# Sequence Variants of a Nanobody Directed at a Bacterial HEPN Domain-Containing Protein

The surface covered by this nanobody is mostly helical and chemically mixed. Leu80 and Phe81 offer greasy contact, Glu77, Glu84, Asp104, Glu107 and Asp114 supply negative charge, and Arg83, Arg110 and Arg111 supply positive charge. A nearby loop adds Lys70. The target is a HEPN domain-containing protein from bacteria, and the sequence used may be one domain of it.

Target sequence: MTSEQEALIAKAERSLAAAKTLHAEKHPDFAISRLYYAMFYLAEALLLGDGLTFSRHSAVIAAFGKHFAKTARLPAEYHLFLREAQDMRNLGDYDTGATLTEADSAEQLRRADDFLQVAQRFLDDMSKR

Starting nanobody sequence: QVQLQESGGGLVQAGGSLRLSCAASGNISRRSFFGWYRQAPGKEREFVAGILRKLTEYADSVKGRFTISRDNAKNTVYLQMNSLKPEDTAVYYCAAYDYRASPYYWGQGTQVTVSS

Predicted complex (target, then binder):
């Protein structure tokens, strides 16, 4: 891994740790926002391994799908997990009465933790090559 | 415990259509990822299409021809396959993601054969 990829992985790890704390303190909407960023930084780190960077969140998410999910370099669910995390974060921004639940943040926590492990393994394998 | 049962496979002429069904039973969340995979003889199992709630993903080789959908009331996932080609010939498997289950539950598969 390059130092830029290591910095992105470190950002993902810190976002996941913050989300664990927010979830434990019963703030599922704040936790879900951090979990989106955790997954987003993982997608950026993976794309950077292909020499790709983007200025917009939507471009990062689309490129991750194109280069990793559609090609089966990673299991397809991680792109859908990232897309759903974006939708849930956006829902929290527009919600006037409906709430994201502790069950929602618990599930997103498991998905983000799984994605972190898969992404680190993929990047470690590429570095050894 | 989740059980998946595929149906709808068979023999079809090139250019034809089939609709596969995957009926899920057991304790499965409406938010679970479901995927269709296929395996041709001598090849590794490959991703075809996936669905998570309203979000969908397709392999490039089937995009525009295949459509994945879900009926939550029936707990059933569908794969509509149009404009079928001989290279679509494979055993098609339904899978459900569960982080506790390595991480997929698998159906037994249904054969699709596309004749030229």
């Amino acid at each position: 891994m390059t130092s830029e990829q290591e910095a992105l992985i470190a950002k993902a790890e810190r976002s996941l740790a913050a989300a664990k704390t927010l979830h434990a303190e019963k703030h599922p909407d704040f936790a879900i926002s951090r979990l989106y960023y955790a997954m987003f930084y993982l997608a950026e780190a993976l794309l950077l391994g292909d020499g790709l960077t983007f200025s917009r969140h939507s471009a990062v998410i689309a490129a991750f799908g194109k280069h990793f999910a559609k090609t089966a370099r990673l299991p397809a669910e991680y792109h859908l997990f990232l897309r759903e995390a974006q939708d849930m974060r956006n829902l929290g921004d527009y919600d006037t009465g409906a709430t994201l639940t502790e069950a929602d943040s618990a599930e997103q926590l498991r998905r983000a933790d799984d994605f972190l492990q898969v992404a680190q393994r993929f990047l470690d394998d590429m570095s050894k090559r | 415990q989740v059980q998946l049962q595929e149906s709808g496979g068979g023999l079809v002429q090139a250019g034809g259509s089939l609709r596969l069904s995957c009926a899920a039973s057991g304790n499965i969340s409406r938010r679970s990822f479901f995927g269709w995979y296929r395996q041709a003889p001598g090849k590794e199992r490959e991703f075809v299409a996936g669905i998570l709630r309203k979000l969908t993903e397709y392999a490039d080789s089937v995009k525009g021809r295949f459509t994945i959908s879900r009926d939550n009331a029936k707990n059933t996932v569908y794969l509509q396959m149009n404009s079928l080609k001989p290279e679509d010939t494979a055993v098609y498997y339904c899978a459900a993601y569960d982080y506790r289950a390595s991480p997929y539950y698998w159906g037994q598969g249904t054969q699709v054969t596309v004749s030229s």

Residues are numbered sequentially along each chain, not by an antibody scheme. Structures and outcomes alike are computed; no binding measurement supports them, and whether any variant really binds is unknown.

In the starting model, the nanobody's CDR1 places Arg31 near Glu84 and Asp104, and Phe33 against Glu77 and Leu80. CDR2 contributes Leu52, Arg53, Leu55, Thr56 and Glu57, while CDR3 contributes Tyr97, Tyr99 and Tyr104. The starting design is the first incumbent, and each variant is built on and compared with the incumbent of the moment.

## 1. L55K/Y97L/Y99F

In CDR2, Leu55 lies against target Arg83 and Glu84. In CDR3, Tyr97 touches Glu77 and Phe81 and hydrogen-bonds to Asp114, while Tyr99 contacts Arg110. The triple variant ranks far worse, and the incumbent stays. Lys55 gains salt bridges with Glu84 and Asp87, and Phe99 reaches Glu107, Arg110 and Arg111, but Leu97 keeps only the contacts with Glu77 and Phe81. Loss of the polar link to Asp114 may contribute, though the three mutations cannot be separated.

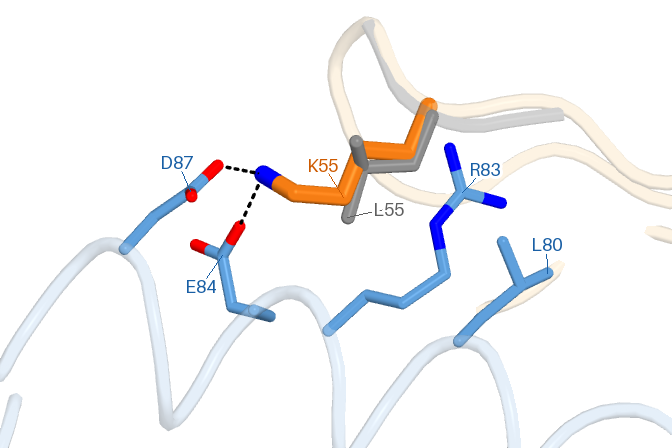
Close-up of L55K, with the old side chain gray, the new one orange and target residues Leu80, Arg83, Glu84 and Asp87 blue. Dashes in these pictures mark polar contacts in a single prediction; the discussion ignores those that don't recur across predictions.

## 2. I51V/L55V

Both mutations shorten aliphatic side chains in CDR2. Ile51 makes only marginal contact with target Leu80, whereas Leu55 rests against Arg83 and Glu84. This variant is predicted to bind far worse, so the incumbent is retained. The model no longer places either valine reliably, which leaves no new contacts to interpret. Lost nonpolar bulk is a plausible cause, but the share of each mutation is unknown.

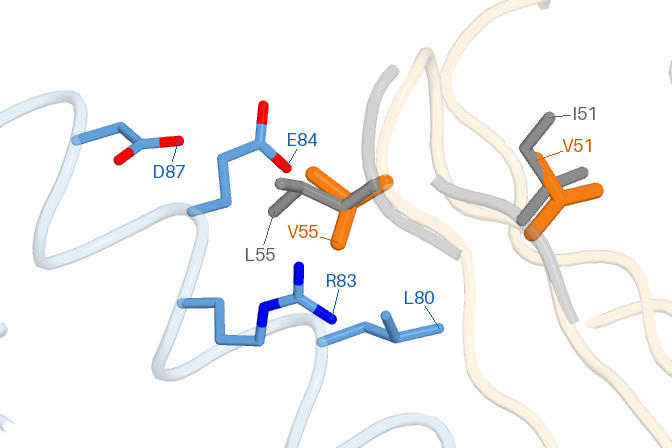
Close-up of L55V and I51V beside target residues Leu80, Arg83, Glu84 and Asp87.

## 3. Y97H/Y99E

Two CDR3 tyrosines change here: Tyr97, which contacts Glu77 and Phe81 and hydrogen-bonds to Asp114, and Tyr99, which touches Arg110. The variant underperforms the incumbent in silico and is not carried forward. His97 hydrogen-bonds to Glu77 but loses Phe81 and Asp114, and Glu99 finds no lasting partner on the target. The thinner set of contacts probably explains the decline.

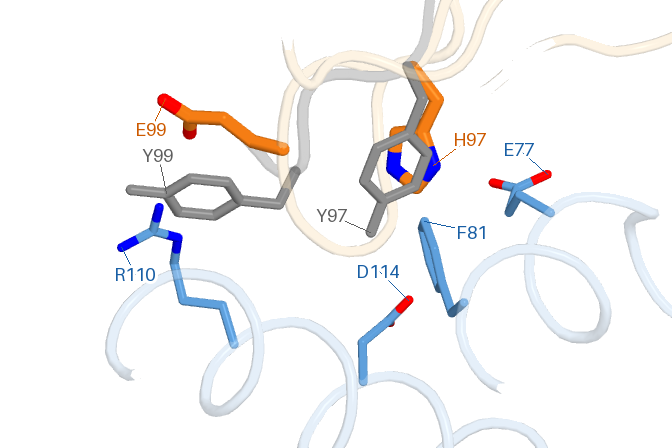
Close-up of Y97H and Y99E with target residues Glu77, Phe81, Arg110 and Asp114.

## 4. Y97R/Y99E

The same two tyrosines are replaced, again from the starting design, but position 97 now receives arginine. This variant ranks better and becomes the new incumbent. Arg97 forms salt bridges with target Glu77 and Asp114 and a hydrogen bond to Tyr78. Glu99 contacts Glu107 despite their like charges, and its backbone hydrogen-bonds to Arg110. Nanobody Arg31 also gains a salt bridge with Glu107. Because this variant differs from the previous one only at position 97, the predictions favor arginine over histidine there when Glu99 is present, probably because its positive charge suits two acidic neighbors.

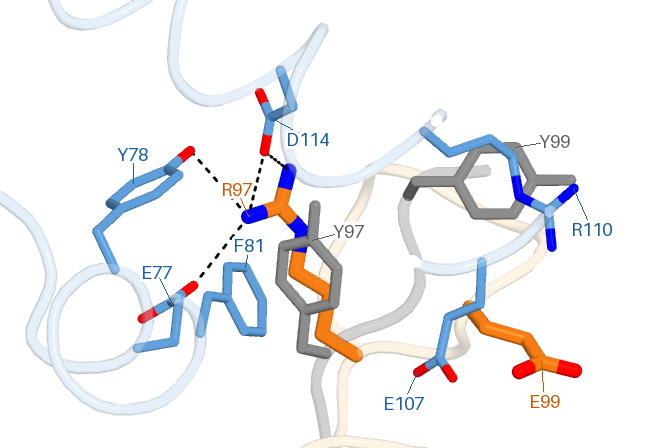
Close-up of Y97R and Y99E with target residues Glu77, Tyr78, Phe81, Glu107, Arg110 and Asp114.

## 5. L52M/R97K

Leu52, in CDR2, touches target Leu80, Phe81, Glu84 and Arg111; Arg97, in CDR3, holds Glu77, Asp114 and Tyr78. Predicted affinity is much lower, and the incumbent stands. Met52 keeps all of leucine's contacts, and Lys97 keeps both salt bridges but not the hydrogen bond to Tyr78. That missing bond may matter, although it seems a small loss for so large a drop.

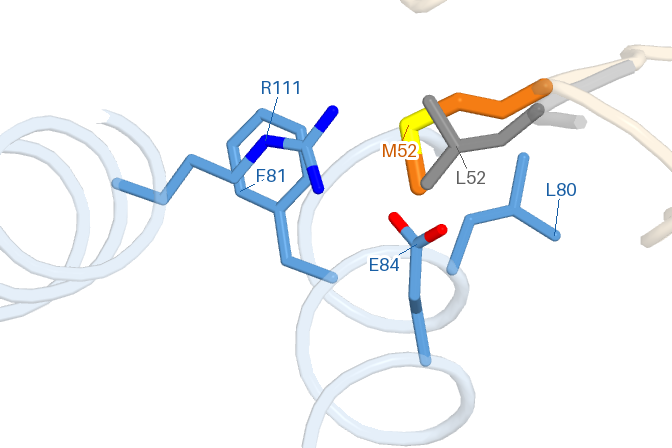
Close-up of L52M with target residues Leu80, Phe81, Glu84 and Arg111.

## 6. F33Y/R100Y

Phe33, in CDR1, sits against target Glu77 and Leu80, while Arg100, in CDR3, makes only slight contact with Arg110. The paired variant ranks about level with the incumbent, which is kept. Tyr33 preserves both of phenylalanine's contacts, and Tyr100 newly touches Phe81, Arg110, Arg111 and Asp114. The contacts do not explain why this apparent gain brings no improvement.

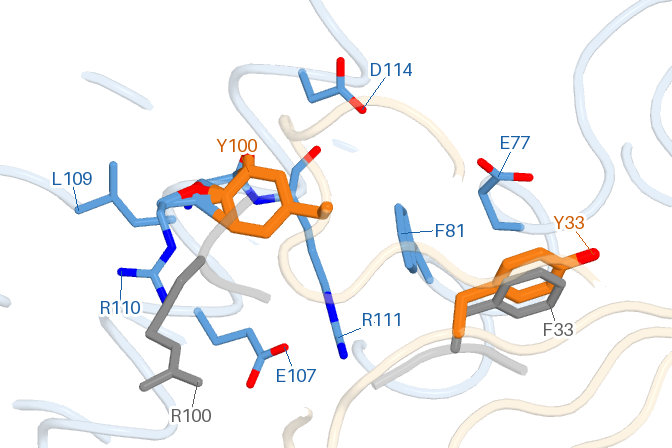
Close-up of F33Y and R100Y with target residues including Glu77, Phe81, Arg110, Arg111 and Asp114.

## 7. R31N/L55R/T56Q

Here Arg31 of CDR1 gives up salt bridges with target Asp104 and Glu107, Leu55 of CDR2 gives up contact with Arg83 and Glu84, and Thr56 changes beside it, where its backbone hydrogen-bonds to Arg83. The modelled interface deteriorates sharply, and the incumbent remains. None of the new residues has a dependable placement. Arg55 would bring positive charge near Arg83, and Asn31 lacks the charge that met the acids; either could contribute.

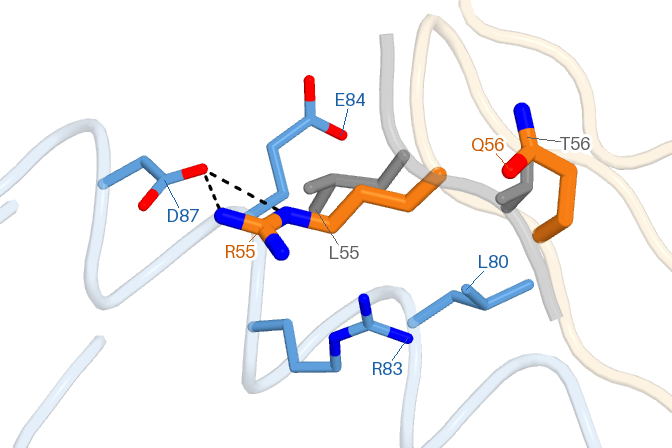
Close-up of L55R and T56Q with target residues Leu80, Arg83, Glu84 and Asp87.

## 8. L52Y/E99R/Y104N

Leu52 contacts Leu80, Phe81, Glu84 and Arg111 on the target. In CDR3, Glu99 adjoins Glu107 and Arg110, and Tyr104 touches and hydrogen-bonds to Glu77. This variant ranks far worse and is dropped. The predicted binding arrangement is too uncertain to assign contacts to Tyr52, Arg99 or Asn104. Charge reversal at 99, close to Arg110, is one possible liability, but the mutations were not tested separately.

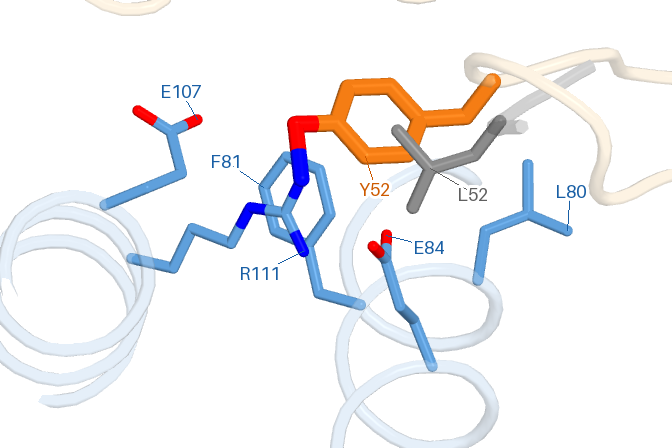
Close-up of L52Y with target residues Leu80, Phe81, Glu84, Glu107 and Arg111.

## 9. F33R/L52R

Both mutations put arginine where a nonpolar nanobody residue meets the target: Phe33 against Glu77 and Leu80, and Leu52 against Leu80, Phe81, Glu84 and Arg111. The variant is predicted to bind far worse, leaving the incumbent unchanged. Neither arginine is confidently positioned. Two charges introduced around Leu80 and Phe81 probably fit poorly, despite the acids nearby.

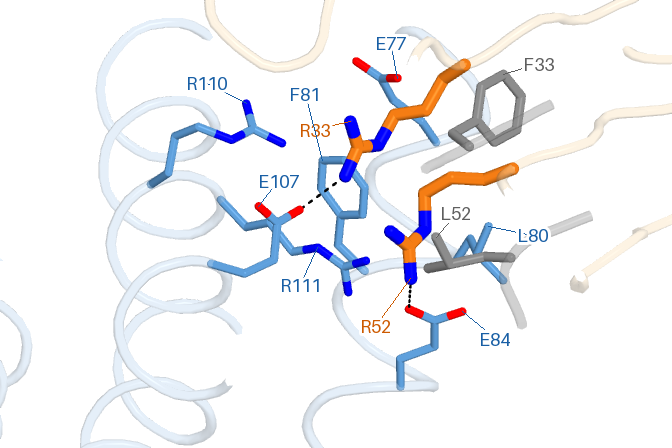
Close-up of L52R and F33R with target residues including Glu77, Leu80, Phe81, Glu84 and Arg111.

## 10. F33K/Y58D

Phe33 again contacts target Glu77 and Leu80, while Tyr58, in CDR2, makes only fleeting contact with Lys70. Predicted affinity falls steeply, and the incumbent is kept. The model offers no trustworthy contacts for Lys33 or Asp58. A likely factor is the loss of the aromatic ring at position 33, next to Leu80.

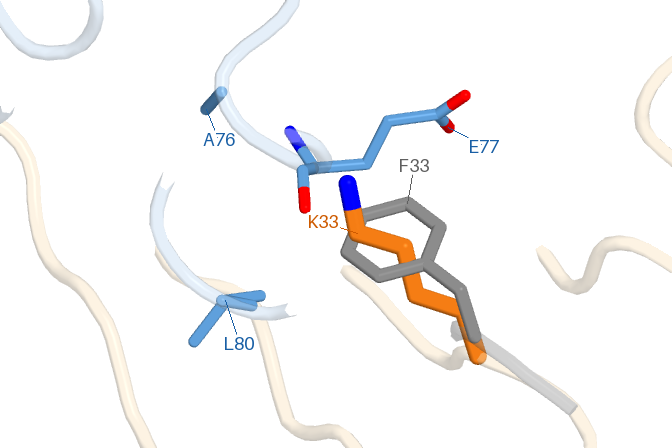
Close-up of F33K with target residues Ala76, Glu77 and Leu80.

## 11. F33Y/Y58D

This pair repeats Y58D but places tyrosine at position 33, starting from the same Phe33 and Tyr58 contacts. It outperforms the incumbent in silico and replaces it. Tyr33 still meets Glu77 and Leu80, the backbone of Asp58 hydrogen-bonds to Lys70, and nanobody Glu57 now touches Ala69. Negative charge near Lys70 is a reasonable explanation, though the pair was not split. Compared with the preceding variant, which differs only at position 33, the result favors tyrosine over lysine there.

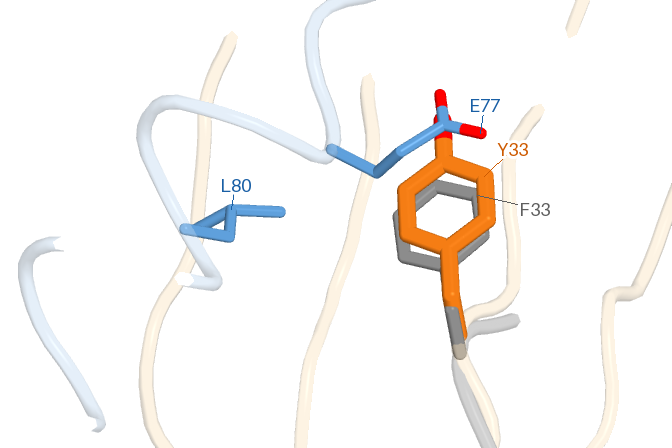
Close-up of F33Y with target residues Glu77 and Leu80.

## 12. R31W/E99T/A101G

Arg31 forms salt bridges with target Asp104 and Glu107, Glu99 lies near Glu107 and Arg110, and Ala101, in CDR3, has no stable target contact. The triple variant ranks worse, so the incumbent stays. Trp31 touches Met88, Asp104, Glu107 and Arg111; Thr99 retains contact with Glu107 but loses the backbone hydrogen bond to Arg110; Gly101 remains uninvolved. The missing bond may contribute, but no single mutation can be blamed.

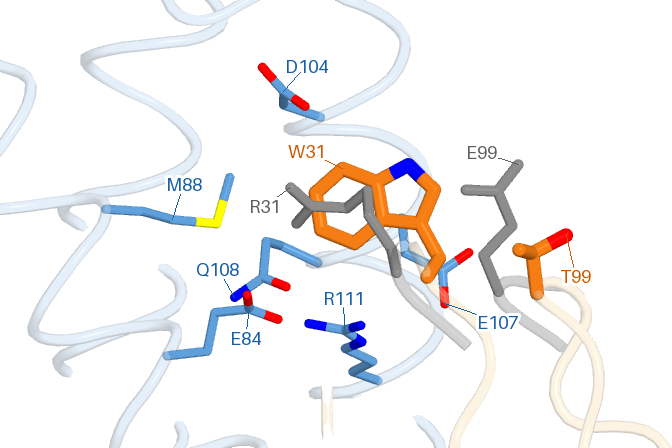
Close-up of R31W and E99T with target residues including Met88, Asp104, Glu107 and Arg111.

## 13. Y33F/Y104S

Tyr33 contacts target Glu77 and Leu80, and Tyr104 both touches and hydrogen-bonds to Glu77. The variant is predicted to bind worse than the incumbent, which is retained. Phe33 keeps the same neighbors, but Ser104 has no steady target contact, and Glu57 loses Ala69. The small serine probably cannot replace tyrosine's reach to Glu77.

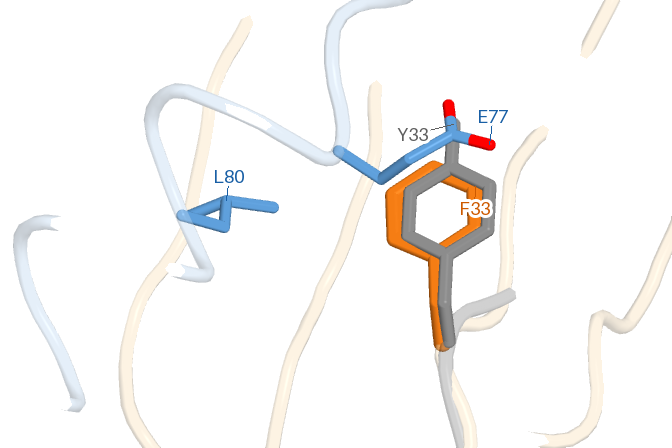
Close-up of Y33F with target residues Glu77 and Leu80.

## 14. R31K/L52F/R100K

Arg31 bridges Asp104 and Glu107, Leu52 covers Leu80, Phe81, Glu84 and Arg111, and Arg100 only grazes Arg110. Changing all three leaves the ranking essentially unchanged, and the incumbent is not replaced. Lys31 keeps the Asp104 salt bridge but loses the one with Glu107, which nanobody Arg53 now engages. Phe52 retains leucine's contacts, and Lys100 touches Arg110. Preserved charge and nonpolar character may account for the even result.

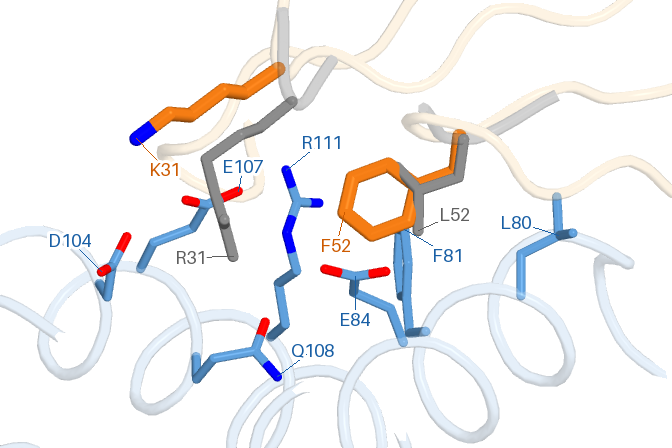
Close-up of L52F and R31K with target residues including Leu80, Phe81, Glu84, Asp104 and Glu107.

## 15. L55I/E99D

Leu55 lies against target Arg83 and Glu84, and Glu99 adjoins Glu107 and Arg110. These conservative mutations rank worse, and the incumbent holds. Ile55 adds contact with Leu80, while Asp99 reproduces glutamate's contacts; elsewhere, Glu57 loses Ala69. The contacts give no convincing reason for the decline.

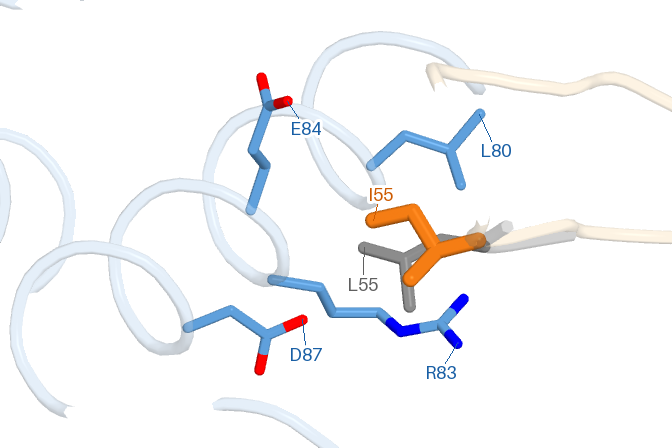
Close-up of L55I with target residues Leu80, Arg83, Glu84 and Asp87.

## 16. I51V/R97A

Ile51 has only slight contact with target Leu80, whereas Arg97 forms salt bridges with Glu77 and Asp114 and a hydrogen bond to Tyr78. The variant ranks far worse and is not adopted. Val51 behaves much like isoleucine, but Ala97 has no stable target contact. Removing the charge that faces two acids is the likeliest cause, although I51V may also play a part.

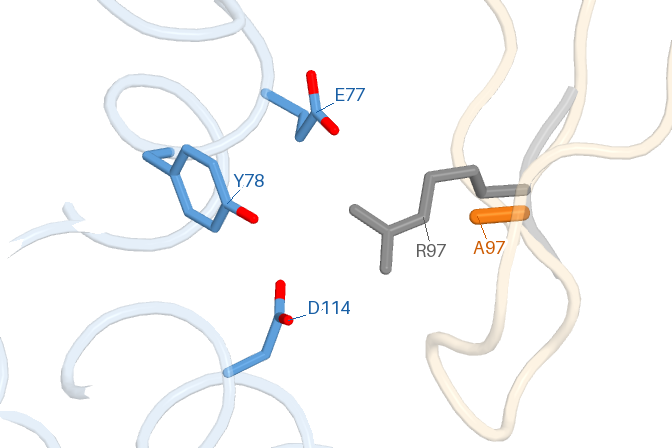
Close-up of R97A with target residues Glu77, Tyr78 and Asp114.

## 17. T56Y/D58Y

Both changes fall in CDR2, where the backbones of Thr56 and Asp58 hydrogen-bond to target Arg83 and Lys70, respectively. Predicted affinity is lower, and the incumbent remains. Tyr56 keeps its backbone bond, but Tyr58 has little contact with Lys70, and Glu57 loses both Ala69 and its salt bridge with Lys70. Less negative charge around this lysine probably hurts, with any effect of Tyr56 unresolved.

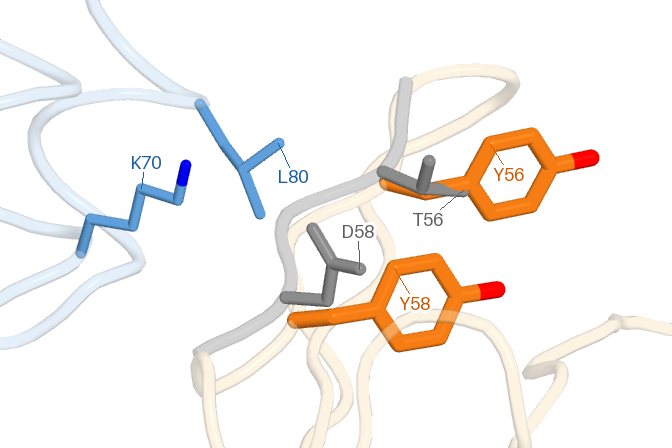
Close-up of T56Y and D58Y with target residues Lys70 and Leu80.

## 18. R31W/S32A/P103S

Arg31 bridges target Asp104 and Glu107; its CDR1 neighbor Ser32 and CDR3 residue Pro103 have no stable target contact. The triple variant ranks better and becomes the incumbent. Trp31 touches Asp104 and Glu107, nanobody Arg30 gains a salt bridge with Asp104, and Glu57 touches Ala76. Ala32 and Ser103 still make no steady contact. Arg30 may compensate for the charge lost at position 31, but R31W also appears in a losing combination, so it cannot take the credit alone.

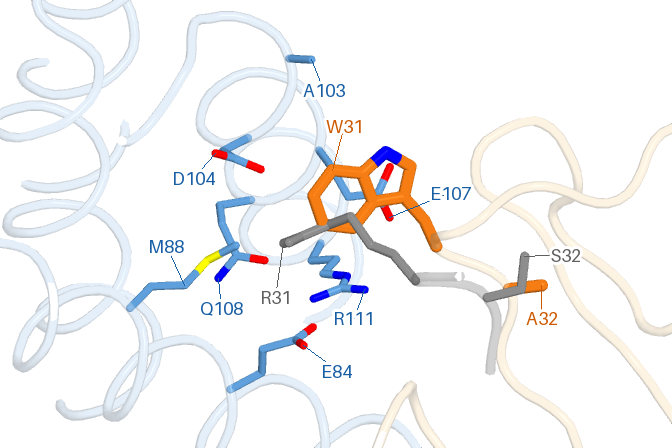
Close-up of R31W and S32A with target residues including Met88, Asp104, Glu107 and Arg111.

## The best-ranked design

The last incumbent is the best overall and ranks far better than the starting design. It combines R31W, S32A, F33Y, Y58D, Y97R, Y99E and P103S.

Final nanobody sequence: QVQLQESGGGLVQAGGSLRLSCAASGNISRWAYFGWYRQAPGKEREFVAGILRKLTEDADSVKGRFTISRDNAKNTVYLQMNSLKPEDTAVYYCAARDERASSYYWGQGTQVTVSS

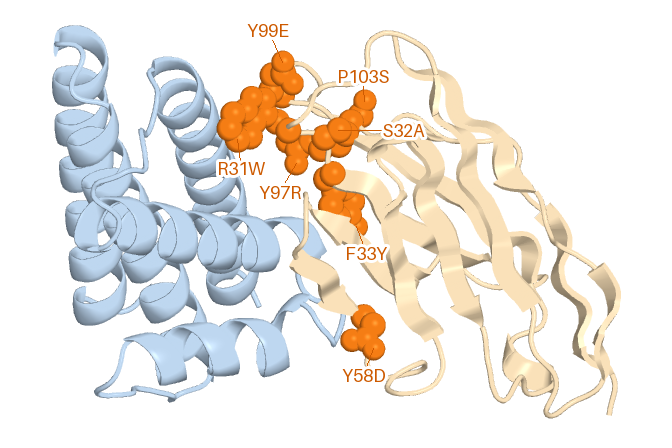
The whole final complex, with the target pale blue, the binder pale orange and side chains that differ from the start shown as orange spheres.

## What this target wants from a binder

The predictions favor a binder that matches each part of this mixed surface. Position 97 carries the clearest charge requirement: arginine, facing Glu77 and Asp114, outranks histidine in a direct comparison, and variants with lysine or alanine there fall far behind, though each carries a second mutation. Near Lys70, acidic residues at 57 and 58 look useful.

Around Leu80 and Phe81, position 33 suits an aromatic side chain. Tyrosine outranks lysine in matched variants, while its advantage over phenylalanine is unproven. Position 52 favors nonpolar bulk: leucine serves well and phenylalanine appears in an even-ranking variant, but methionine, tyrosine and arginine occur only in much weaker combinations. At 55, leucine is the safest choice, since lysine, arginine, valine and isoleucine all appear in losing variants. Tyr104 is also worth keeping for its contacts with Glu77.

Position 31 is less settled. Lysine holds level in one combination, and tryptophan both wins and loses depending on its companions, so positive charge near Asp104 may matter more than which residue supplies it. Glutamate at 99 belongs to the best design despite lying near Glu107, and its replacements all occur in lower-ranking variants. The main things to avoid are positive charge at 33, loss of positive charge at 97 and trimming of Leu55. Added contacts alone are a poor guide, because several variants gain them without ranking better.